Antibody side chains at the surface of a gibberellin regulated protein

The starting design was an antibody Fv modelled against a gibberellin regulated protein from flowering plants (Mesangiospermae), its loops resting across the target's helices and neighbouring loops. Every structure and binding effect described here was computed, and none was measured in a laboratory.

Target sequence: MLSEKAKELENPSGPIHKEGGEGSLTIGQCPAACNVRCSATSHKKPCLFYCNYCCNKCLCVPSGTYGHKEECPCYNNWKTQEGGPKCP

Starting design: VH: EVQLLESGGGLVQPGGSLRLSCAASGFTISNYYMMWVRQAPGKGLEWVSGIAPSSSLTVYADSVKGRFTISRDNSKNTLYLQMNSLRAEDTAVYYCAYEDIDVDPDEFETIWGQGTMVTVSS VL: DIQMTQSPSTLSASVGDRVTITCRASQSVLEFLAWYQQKPGKAPKLLIYKASSLASGVPSRFSGSGSGTEFTLTISSLQPDDFATYYCQQSLRYYTFGQGTKVEIK

Computed backbone of the complex, before any changes:
């Protein structure tokens, strides 16, 4: 029978949230995370700009292409002057 | 009117400590990424540290990591930089700054204080 | 991490001249490039953000271009107020400034 204990150190099936939340990414991981985050929008250039801007400051990008901003409070709480969300 | 006013600079011996303050008016600092940028005499600009909006997440340049601590007091609308184990190369004017960015209309602005001078010398 | 190199380090010019300053990044910074103007004893002033967008209140004689690793600040007709030191700055991976370009009267 195979040992299963060694697999707990390696869990690629989840999003980044296990080490996750604010500061869970290195700064060099932000472009790749934002490519994923912005992959579904037709407004890709603005999305990539603001995702990377926020990730540079928060070191976190919510999972998926939409929603899940509760994973990244810093990212989620950033607002424009008009009160809308700043980070995609 | 938006203003940032740094204070707490001065002359200190190597190995000493100083705490810089940046009093903000005209806006709420917890809504913005706040940062410290320094400039040694006759030299260029160097980013030192930043603190994320509505969060305790802090980041530091390698040159100051472990010696400097950025913090803020939202009730006083004031940003701080605690500088310990000071070295001669920390001698600089220290600016408090933040970025104000908007999506619609597209607008990006940086706001800077006047700076406060820190001199580290025997 | 990301190094920013400006050229030239010093530039002598006359009022009315077209001035060009270049900035090179050691790796791509996408469009996360700003240009600042600084005069002695003053804080830096933002001129250009997102490589080519003019900041509020900045005269239209200033323009920026480039993306990725190579960027240019241009002053189409130099004015007396433009004698200053100019810095490029990347913000994709924290912040790094170029070493500065001093624009002096010829």
């Amino acid at each position: 029978m195979l040992s299963e204990k060694a697999k707990e150190l390696e869990n690629p099936s989840g999003p980044i949230h296990k080490e996750g939340g604010e500061g869970s990414l290195t700064i060099g991981q932000c472009p790749a995370a934002c490519n994923v985050r912005c992959s579904a929008t037709s407004h890709k250039k603005p999305c990539l700009f603001y995702c990377n801007y926020c990730c540079n400051k928060c070191l976190c990008v919510p999972s998926g292409t939409y929603g899940h901003k509760e994973e990244c409070p810093c990212y989620n709480n950033w607002k424009t002057q008009e009160g809308g969300p700043k980070c995609p | 009117e938006v203003q940032l006013l740094e204070s707490g600079g001065g002359l200190v011996q190597p190995g000493g400590s100083l705490r810089l303050s940046c009093a903000a008016s005209g806006f709420t600092i917890s809504n913005y990424y706040m940062m410290w940028v320094r400039q040694a005499p006759g030299k260029g600009l160097e980013w030192v540290s930043g603190i994320a909006p509505s969060s305790s997440l802090t980041v530091y340049a390698d040159s100051v990591k472990g010696r400097f601590t950025i913090s803020r007091d939202n009730s006083k609308n004031t940003l701080y930089l605690q500088m310990n184990s000071l070295r001669a190369e920390d001698t600089a004017v220290y600016y408090c700054a933040y970025e104000d960015i908007d999506v619609d209309p597209d607008e990006f602005e940086t706001i800077w204080g006047q700076g406060t001078m820190v001199t580290v010398s025997s | 991490d990301i190094q920013m190199t400006q050229s030239p380090s010093t530039l002598s010019a006359s009022v009315g001249d077209r001035v060009t300053i270049t900035c090179r990044a050691s790796q791509s910074v996408l469009e996360f490039l700003a240009w600042y103007q600084q005069k002695p004893g003053k804080a830096p002033k933002l001129l250009i953000y997102k490589a080519s967008s003019l900041a509020s209140g900045v005269p239209s004689r200033f323009s920026g271009s480039g993306s990725g690793t190579e960027f240019t600040l241009t002053i189409s007709s130099l004015q007396p107020d433009d004698f200053a030191t100019y810095y490029c700055q990347q913000s994709l991976r924290y912040y790094t400034f170029g070493q500065g370009t001093k624009v002096e009267i010829k």

Numbering is sequential along each chain. Antibody residues are marked VH or VL, and unmarked residues belong to the target.

At the centre, VH Ile101 lay against Phe49, Tyr50, Tyr53 and Lys86, while VH Glu99 formed a salt bridge with Lys57. VH Tyr33 and VH Pro53 met Trp78. VL Phe32 covered Phe49, Asn52 and Tyr53, and the third VL binding loop touched Ile27 and made backbone hydrogen bonds to Asn56.

Step 1 was VH Pro53→Tyr, and the predicted effect was negative. The compact proline ring had rested on Trp78. The variant could not be placed reliably on the target, so the tyrosine's contacts remained uncertain.

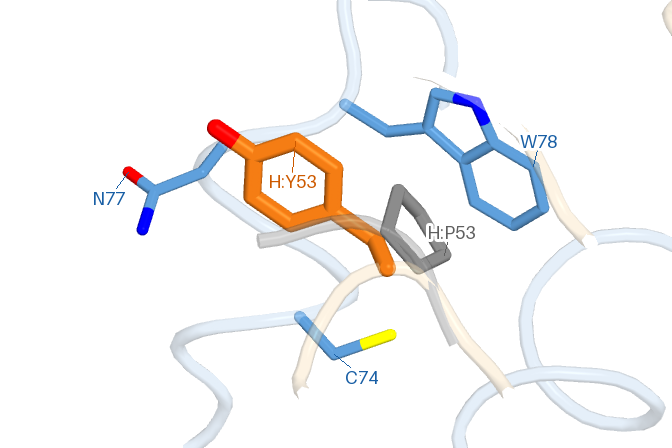
VH Pro53→Tyr near Cys74, Asn77 and Trp78, with the old side chain gray, the new one orange and target residues blue. Throughout, dashed lines are the polar contacts of just the one model drawn; the text follows the consensus of the predictions, so the two can differ.

Step 2, VH Asp106→Trp, also had a negative predicted effect. The aspartate had hydrogen bonded to Tyr50. Trading a small acceptor for a bulky ring may have disturbed that contact, but no dependable arrangement emerged to confirm it.

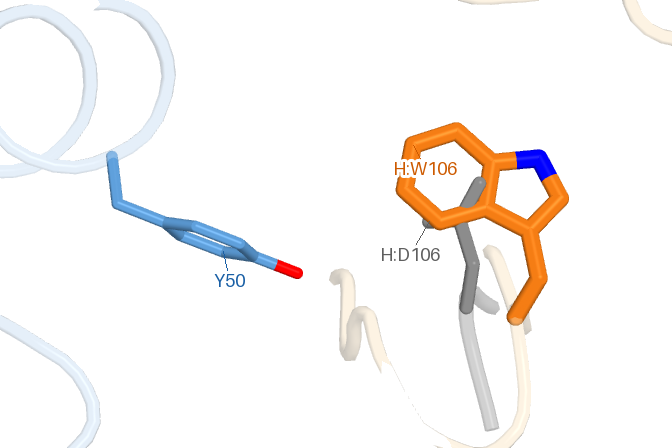
VH Asp106→Trp beside Tyr50.

Step 3 combined VH Ile101→Leu/VL Leu92→Gln, with a negative predicted effect. The isoleucine had fitted against the aromatic cluster, and VL Leu92 against Asn52. One substitution moved a side-chain branch and the other added polarity. With the resulting complex uncertain, neither could be singled out.

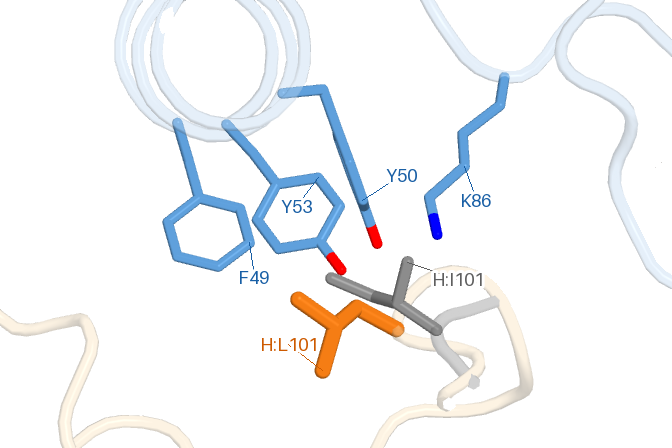
VH Ile101→Leu among Phe49, Tyr50, Tyr53 and Lys86.

For step 4, VH Pro53→Ala/VH Leu57→Val/VL Ser91→Ala, the prediction was negative. The original residues had contacted Trp78, Cys58 and Asn56, respectively. Smaller side chains may have left gaps, although the variant's placement was too doubtful to tell. The starting design remained the incumbent, the best so far.

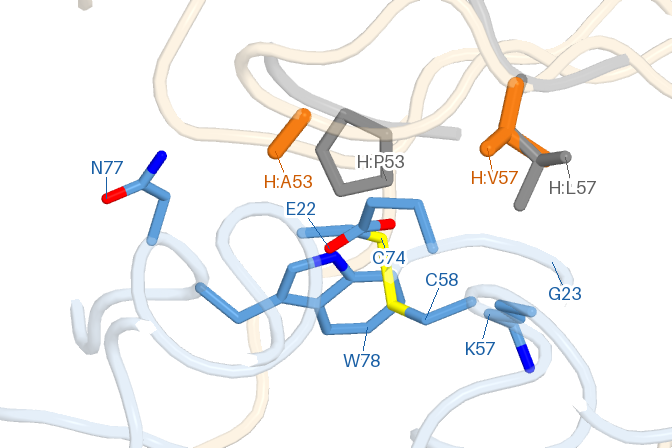
VH Leu57→Val and VH Pro53→Ala near Glu22, Cys58, Cys74 and Trp78.

Step 5, VH Asp102→Ser/VL Phe32→Asn, was predicted to be neutral and was not kept. Serine preserved the hydrogen bond to Tyr50, as a backbone interaction allows, but lost contact with Gln81. The smaller asparagine reached Phe49 but no longer Asn52 or Tyr53. The contacts did not explain why these losses cost so little.

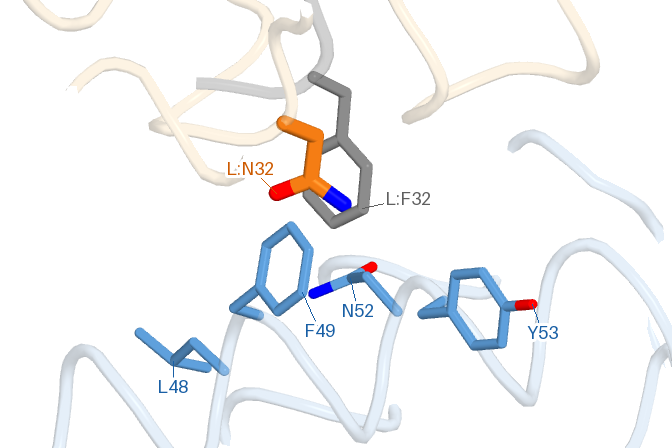
VL Phe32→Asn beside Leu48, Phe49, Asn52 and Tyr53.

Step 6 introduced VL Arg93→Met, whose predicted effect was positive, making this the incumbent. Both side chains touched Ile27, and an uncharged methionine plausibly suited that hydrophobic partner better. Elsewhere, VH Leu57 gained contact with Leu59.

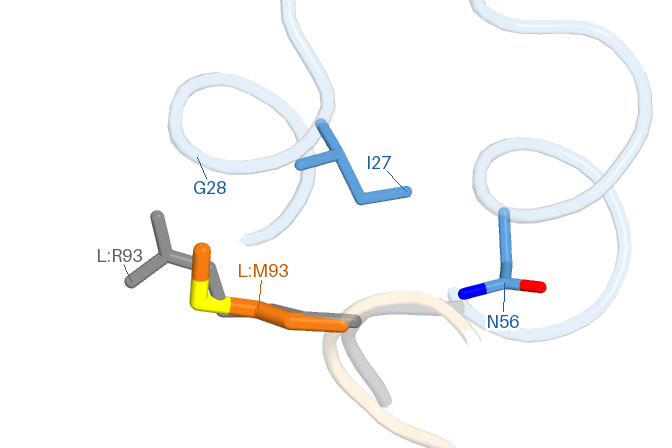
VL Arg93→Met with Ile27, Gly28 and Asn56.

Step 7, VH Tyr33→Trp/VH Leu57→Ile, had a neutral predicted effect, leaving the incumbent in place. The larger ring kept Lys57 and reached Trp78, which the tyrosine no longer touched in the incumbent. Isoleucine exchanged Gly23, Cys58 and Leu59 for Glu22, while VH Ser55 lost its hydrogen bond to Glu22. Gains and losses may have cancelled.

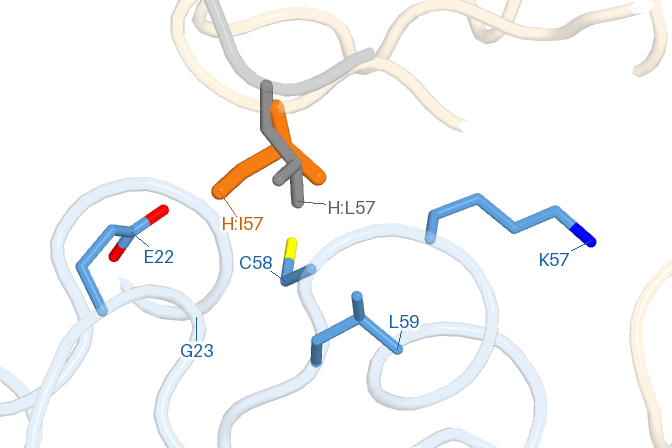
VH Leu57→Ile near Glu22, Gly23, Cys58 and Leu59.

In step 8, VH Tyr32→Trp left the prediction essentially unchanged and was set aside. Neither ring made a lasting target contact, which probably explained the indifference. Elsewhere, VH Asp102 and VH Val103 gained contacts, and VH Ser55 lost its bond to Glu22.

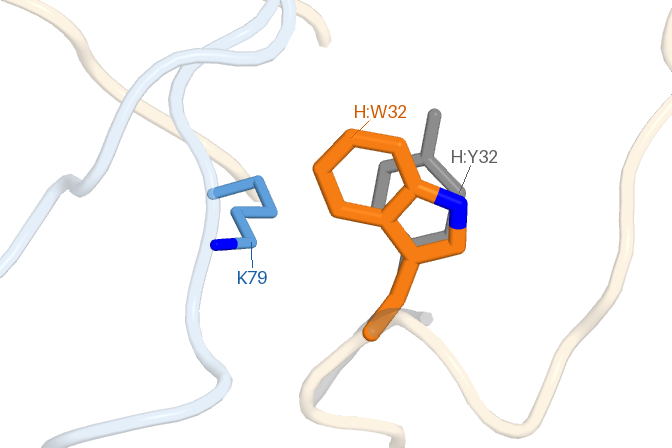
VH Tyr32→Trp near Lys79, with the old binder superimposed on the new pose.

Step 9 paired VH Leu57→Met/VL Tyr94→His, with a neutral predicted effect. Flexible methionine retained Cys58 and Leu59, gave up Gly23 and reached Glu22 and Cys74. Histidine kept a ring against Ile27. The hydrogen bond to Glu22 passed from VH Ser55 to VH Ser56, and VH Asn31 gained a backbone bond to Trp78. These new contacts brought no clear advantage, and the incumbent stayed.

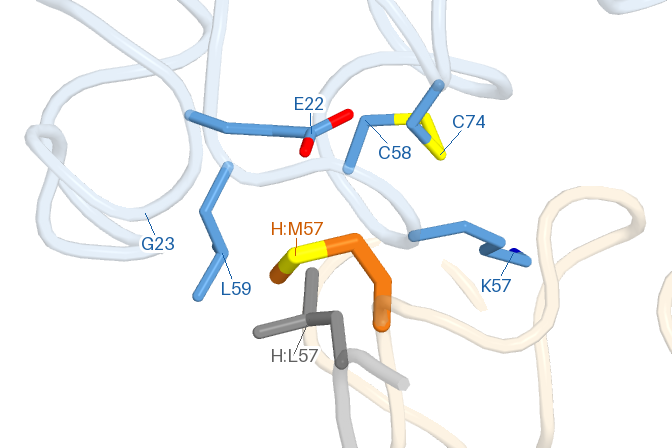
VH Leu57→Met among Glu22, Gly23, Cys58, Leu59 and Cys74.

The predicted effect of step 10, VH Pro53→Tyr/VL Tyr94→Phe, was positive, and both substitutions were carried forward. VH Tyr53 touched Cys74 and Asn77, where proline had touched Cys74 and Trp78. VL Phe94 kept Ile27 and added Leu59 and a backbone hydrogen bond to Asn56, while VH Asp100 bonded to Trp78. Removing the VL hydroxyl may have suited the hydrophobic neighbours. The VH substitution alone had been unfavorable in step 1, but on a different background, so the credit could not be assigned.

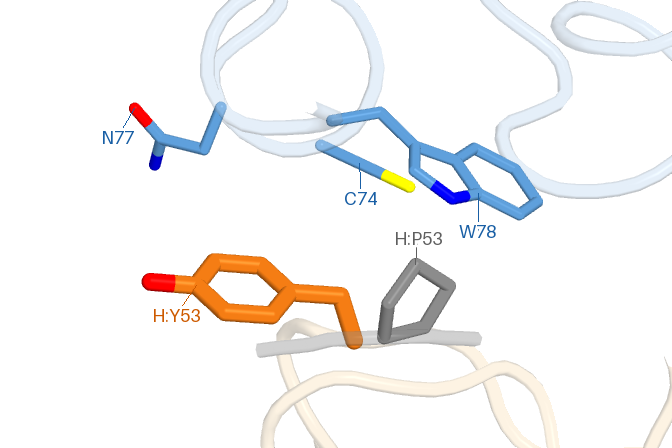
VH Pro53→Tyr beside Cys74, Asn77 and Trp78.

Step 11, VH Glu99→Trp/VH Ile101→Gln, produced a strongly negative predicted effect. Tryptophan could not replace the glutamate's salt bridge to Lys57, and glutamine put a polar amide where isoleucine had met Phe49, Tyr50 and Tyr53. Either change could have undermined the centre of the interface. No trustworthy complex emerged, and the pair was discarded.

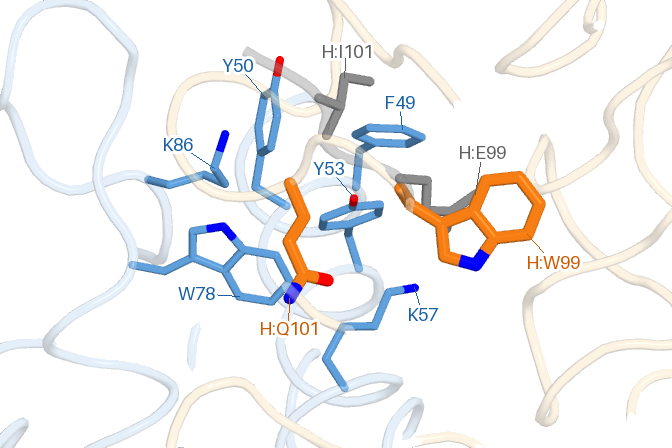
VH Glu99→Trp and VH Ile101→Gln, overlaid on the earlier pose, with Phe49, Tyr50, Tyr53 and Lys57.

Step 12 made VH Tyr53→Pro/VH Leu57→Gln/VL Phe32→Met, and the prediction was positive. The restored proline returned to Trp78, glutamine kept Cys58 while exchanging Leu59 for Cys74, and methionine preserved the phenylalanine's partners. VH Tyr33 gained Trp78, VH Val59 gained Leu59 and VL Leu92 gained Pro31. This broader packing perhaps outweighed the losses, which included hydrogen bonds to Trp78 and Asn56. The three substitutions entered the incumbent together, their separate contributions unknown.

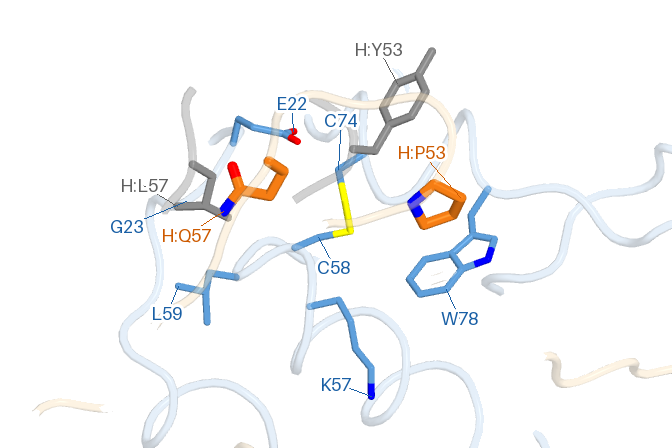
VH Leu57→Gln and VH Tyr53→Pro near Cys58, Leu59, Cys74 and Trp78.

With VH Ile101→Pro/VL Met93→Arg/VL Phe94→Ser in step 13, the predicted effect was strongly negative, and the incumbent stood. Isoleucine had supplied packing against the aromatic cluster and a backbone hydrogen bond to Lys86; proline restricts the backbone and lacks an amide hydrogen. The VL substitutions removed hydrophobic partners of Ile27. Any of these might have mattered, but the variant had no reliable placement.

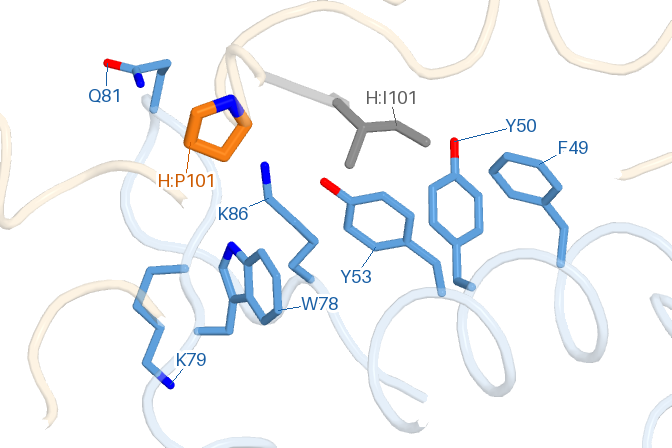
VH Ile101→Pro, overlaid on the earlier pose, among Phe49, Tyr50, Tyr53 and Lys86.

Step 14, VH Val103→Tyr/VL Leu92→Phe, had a positive predicted effect and became the incumbent. Valine had touched Tyr50 and Thr80. Tyrosine kept both, extended to Pro85 and Lys86, and hydrogen bonded to the Pro85 backbone, while its own backbone bonded to Tyr50. VL Phe92 retained Pro31 and Asn52 and recovered the backbone bond to Asn56. Nearby, VH Pro105 gained Gln81, although VL contacts with Gly28 and Leu59 were lost. The two rings plausibly filled available space, but neither was tested alone.

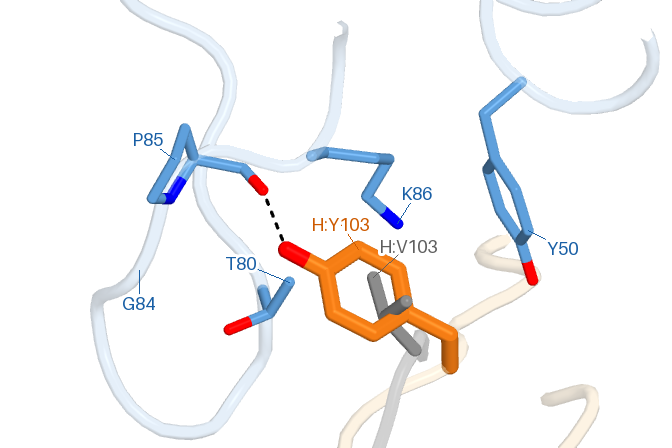
VH Val103→Tyr with Tyr50, Thr80, Pro85 and Lys86.

For step 15, VH Tyr33→Arg/VH Pro53→Gly/VH Asp104→Gln, the predicted effect was strongly negative, and nothing was retained. Tyrosine had lain against Lys57 and Trp78, proline against Trp78, and aspartate against Thr80 and Glu82. Arginine may have been repelled by Lys57, and glycine may have loosened its loop, but the modelled complex was too uncertain to establish a cause.

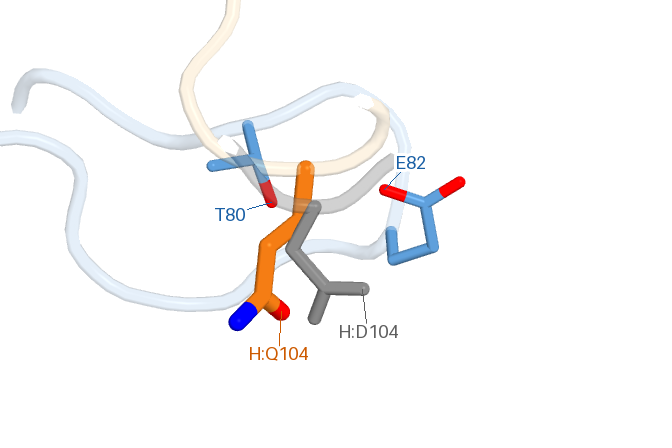
VH Asp104→Gln beside Thr80 and Glu82.

Step 16, VL Met32→Leu, gave a negative prediction and was dropped. Leucine kept Phe49 and Tyr53 but lost Asn52, and the backbone bond from VL Phe92 to Asn56 disappeared. Its shorter reach may have mattered in this setting, although losing Asn52 had been tolerated in the paired change of step 5.

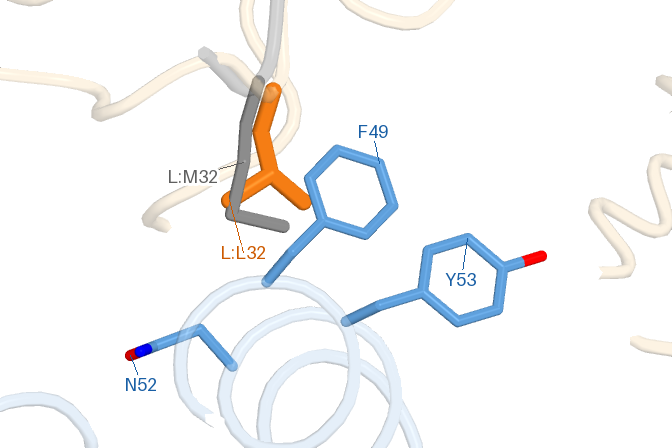
VL Met32→Leu against Phe49, Asn52 and Tyr53.

The best design overall came from step 14, and its predicted effect relative to the start was strongly positive, with a confidently modelled interface. It carried VH Leu57→Gln/VH Val103→Tyr and VL Phe32→Met/VL Leu92→Phe/VL Arg93→Met/VL Tyr94→Phe.

Final design: VH: EVQLLESGGGLVQPGGSLRLSCAASGFTISNYYMMWVRQAPGKGLEWVSGIAPSSSQTVYADSVKGRFTISRDNSKNTLYLQMNSLRAEDTAVYYCAYEDIDYDPDEFETIWGQGTMVTVSS VL: DIQMTQSPSTLSASVGDRVTITCRASQSVLEMLAWYQQKPGKAPKLLIYKASSLASGVPSRFSGSGSGTEFTLTISSLQPDDFATYYCQQSFMFYTFGQGTKVEIK

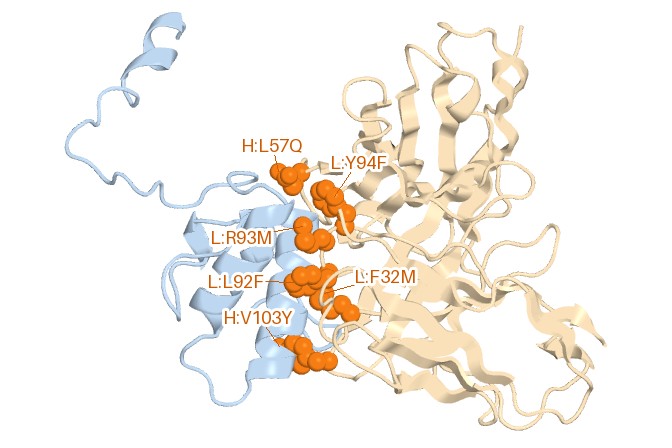
The whole final complex, with the target pale blue, the binder pale orange and side chains that differ from the start as orange spheres.

For this target, the predictions favored a hydrophobic centre with polar contacts around it: isoleucine at VH 101 against Phe49 and Tyr53, glutamate at VH 99 near Tyr53 and Lys57, and methionine over leucine at VL 32. They favored methionine over arginine at VL 93, beside Ile27, the only gain traced to a single substitution. Within combinations, they favored phenylalanines at VL 92 and VL 94, and a tyrosine at VH 103 reaching the Thr80 to Lys86 loop. VH Tyr33 and VH Pro53 covered Trp78, and VL backbone bonds held Asn56.

VH 57 accommodated several side chains, and VH 32 accepted a larger ring. The predictions disfavored tryptophan at VH 106 and every combination that replaced VH Ile101 or shrank VH Pro53. Combinations that removed the VH 99 charge or put arginine at VH 33 were also among those to avoid.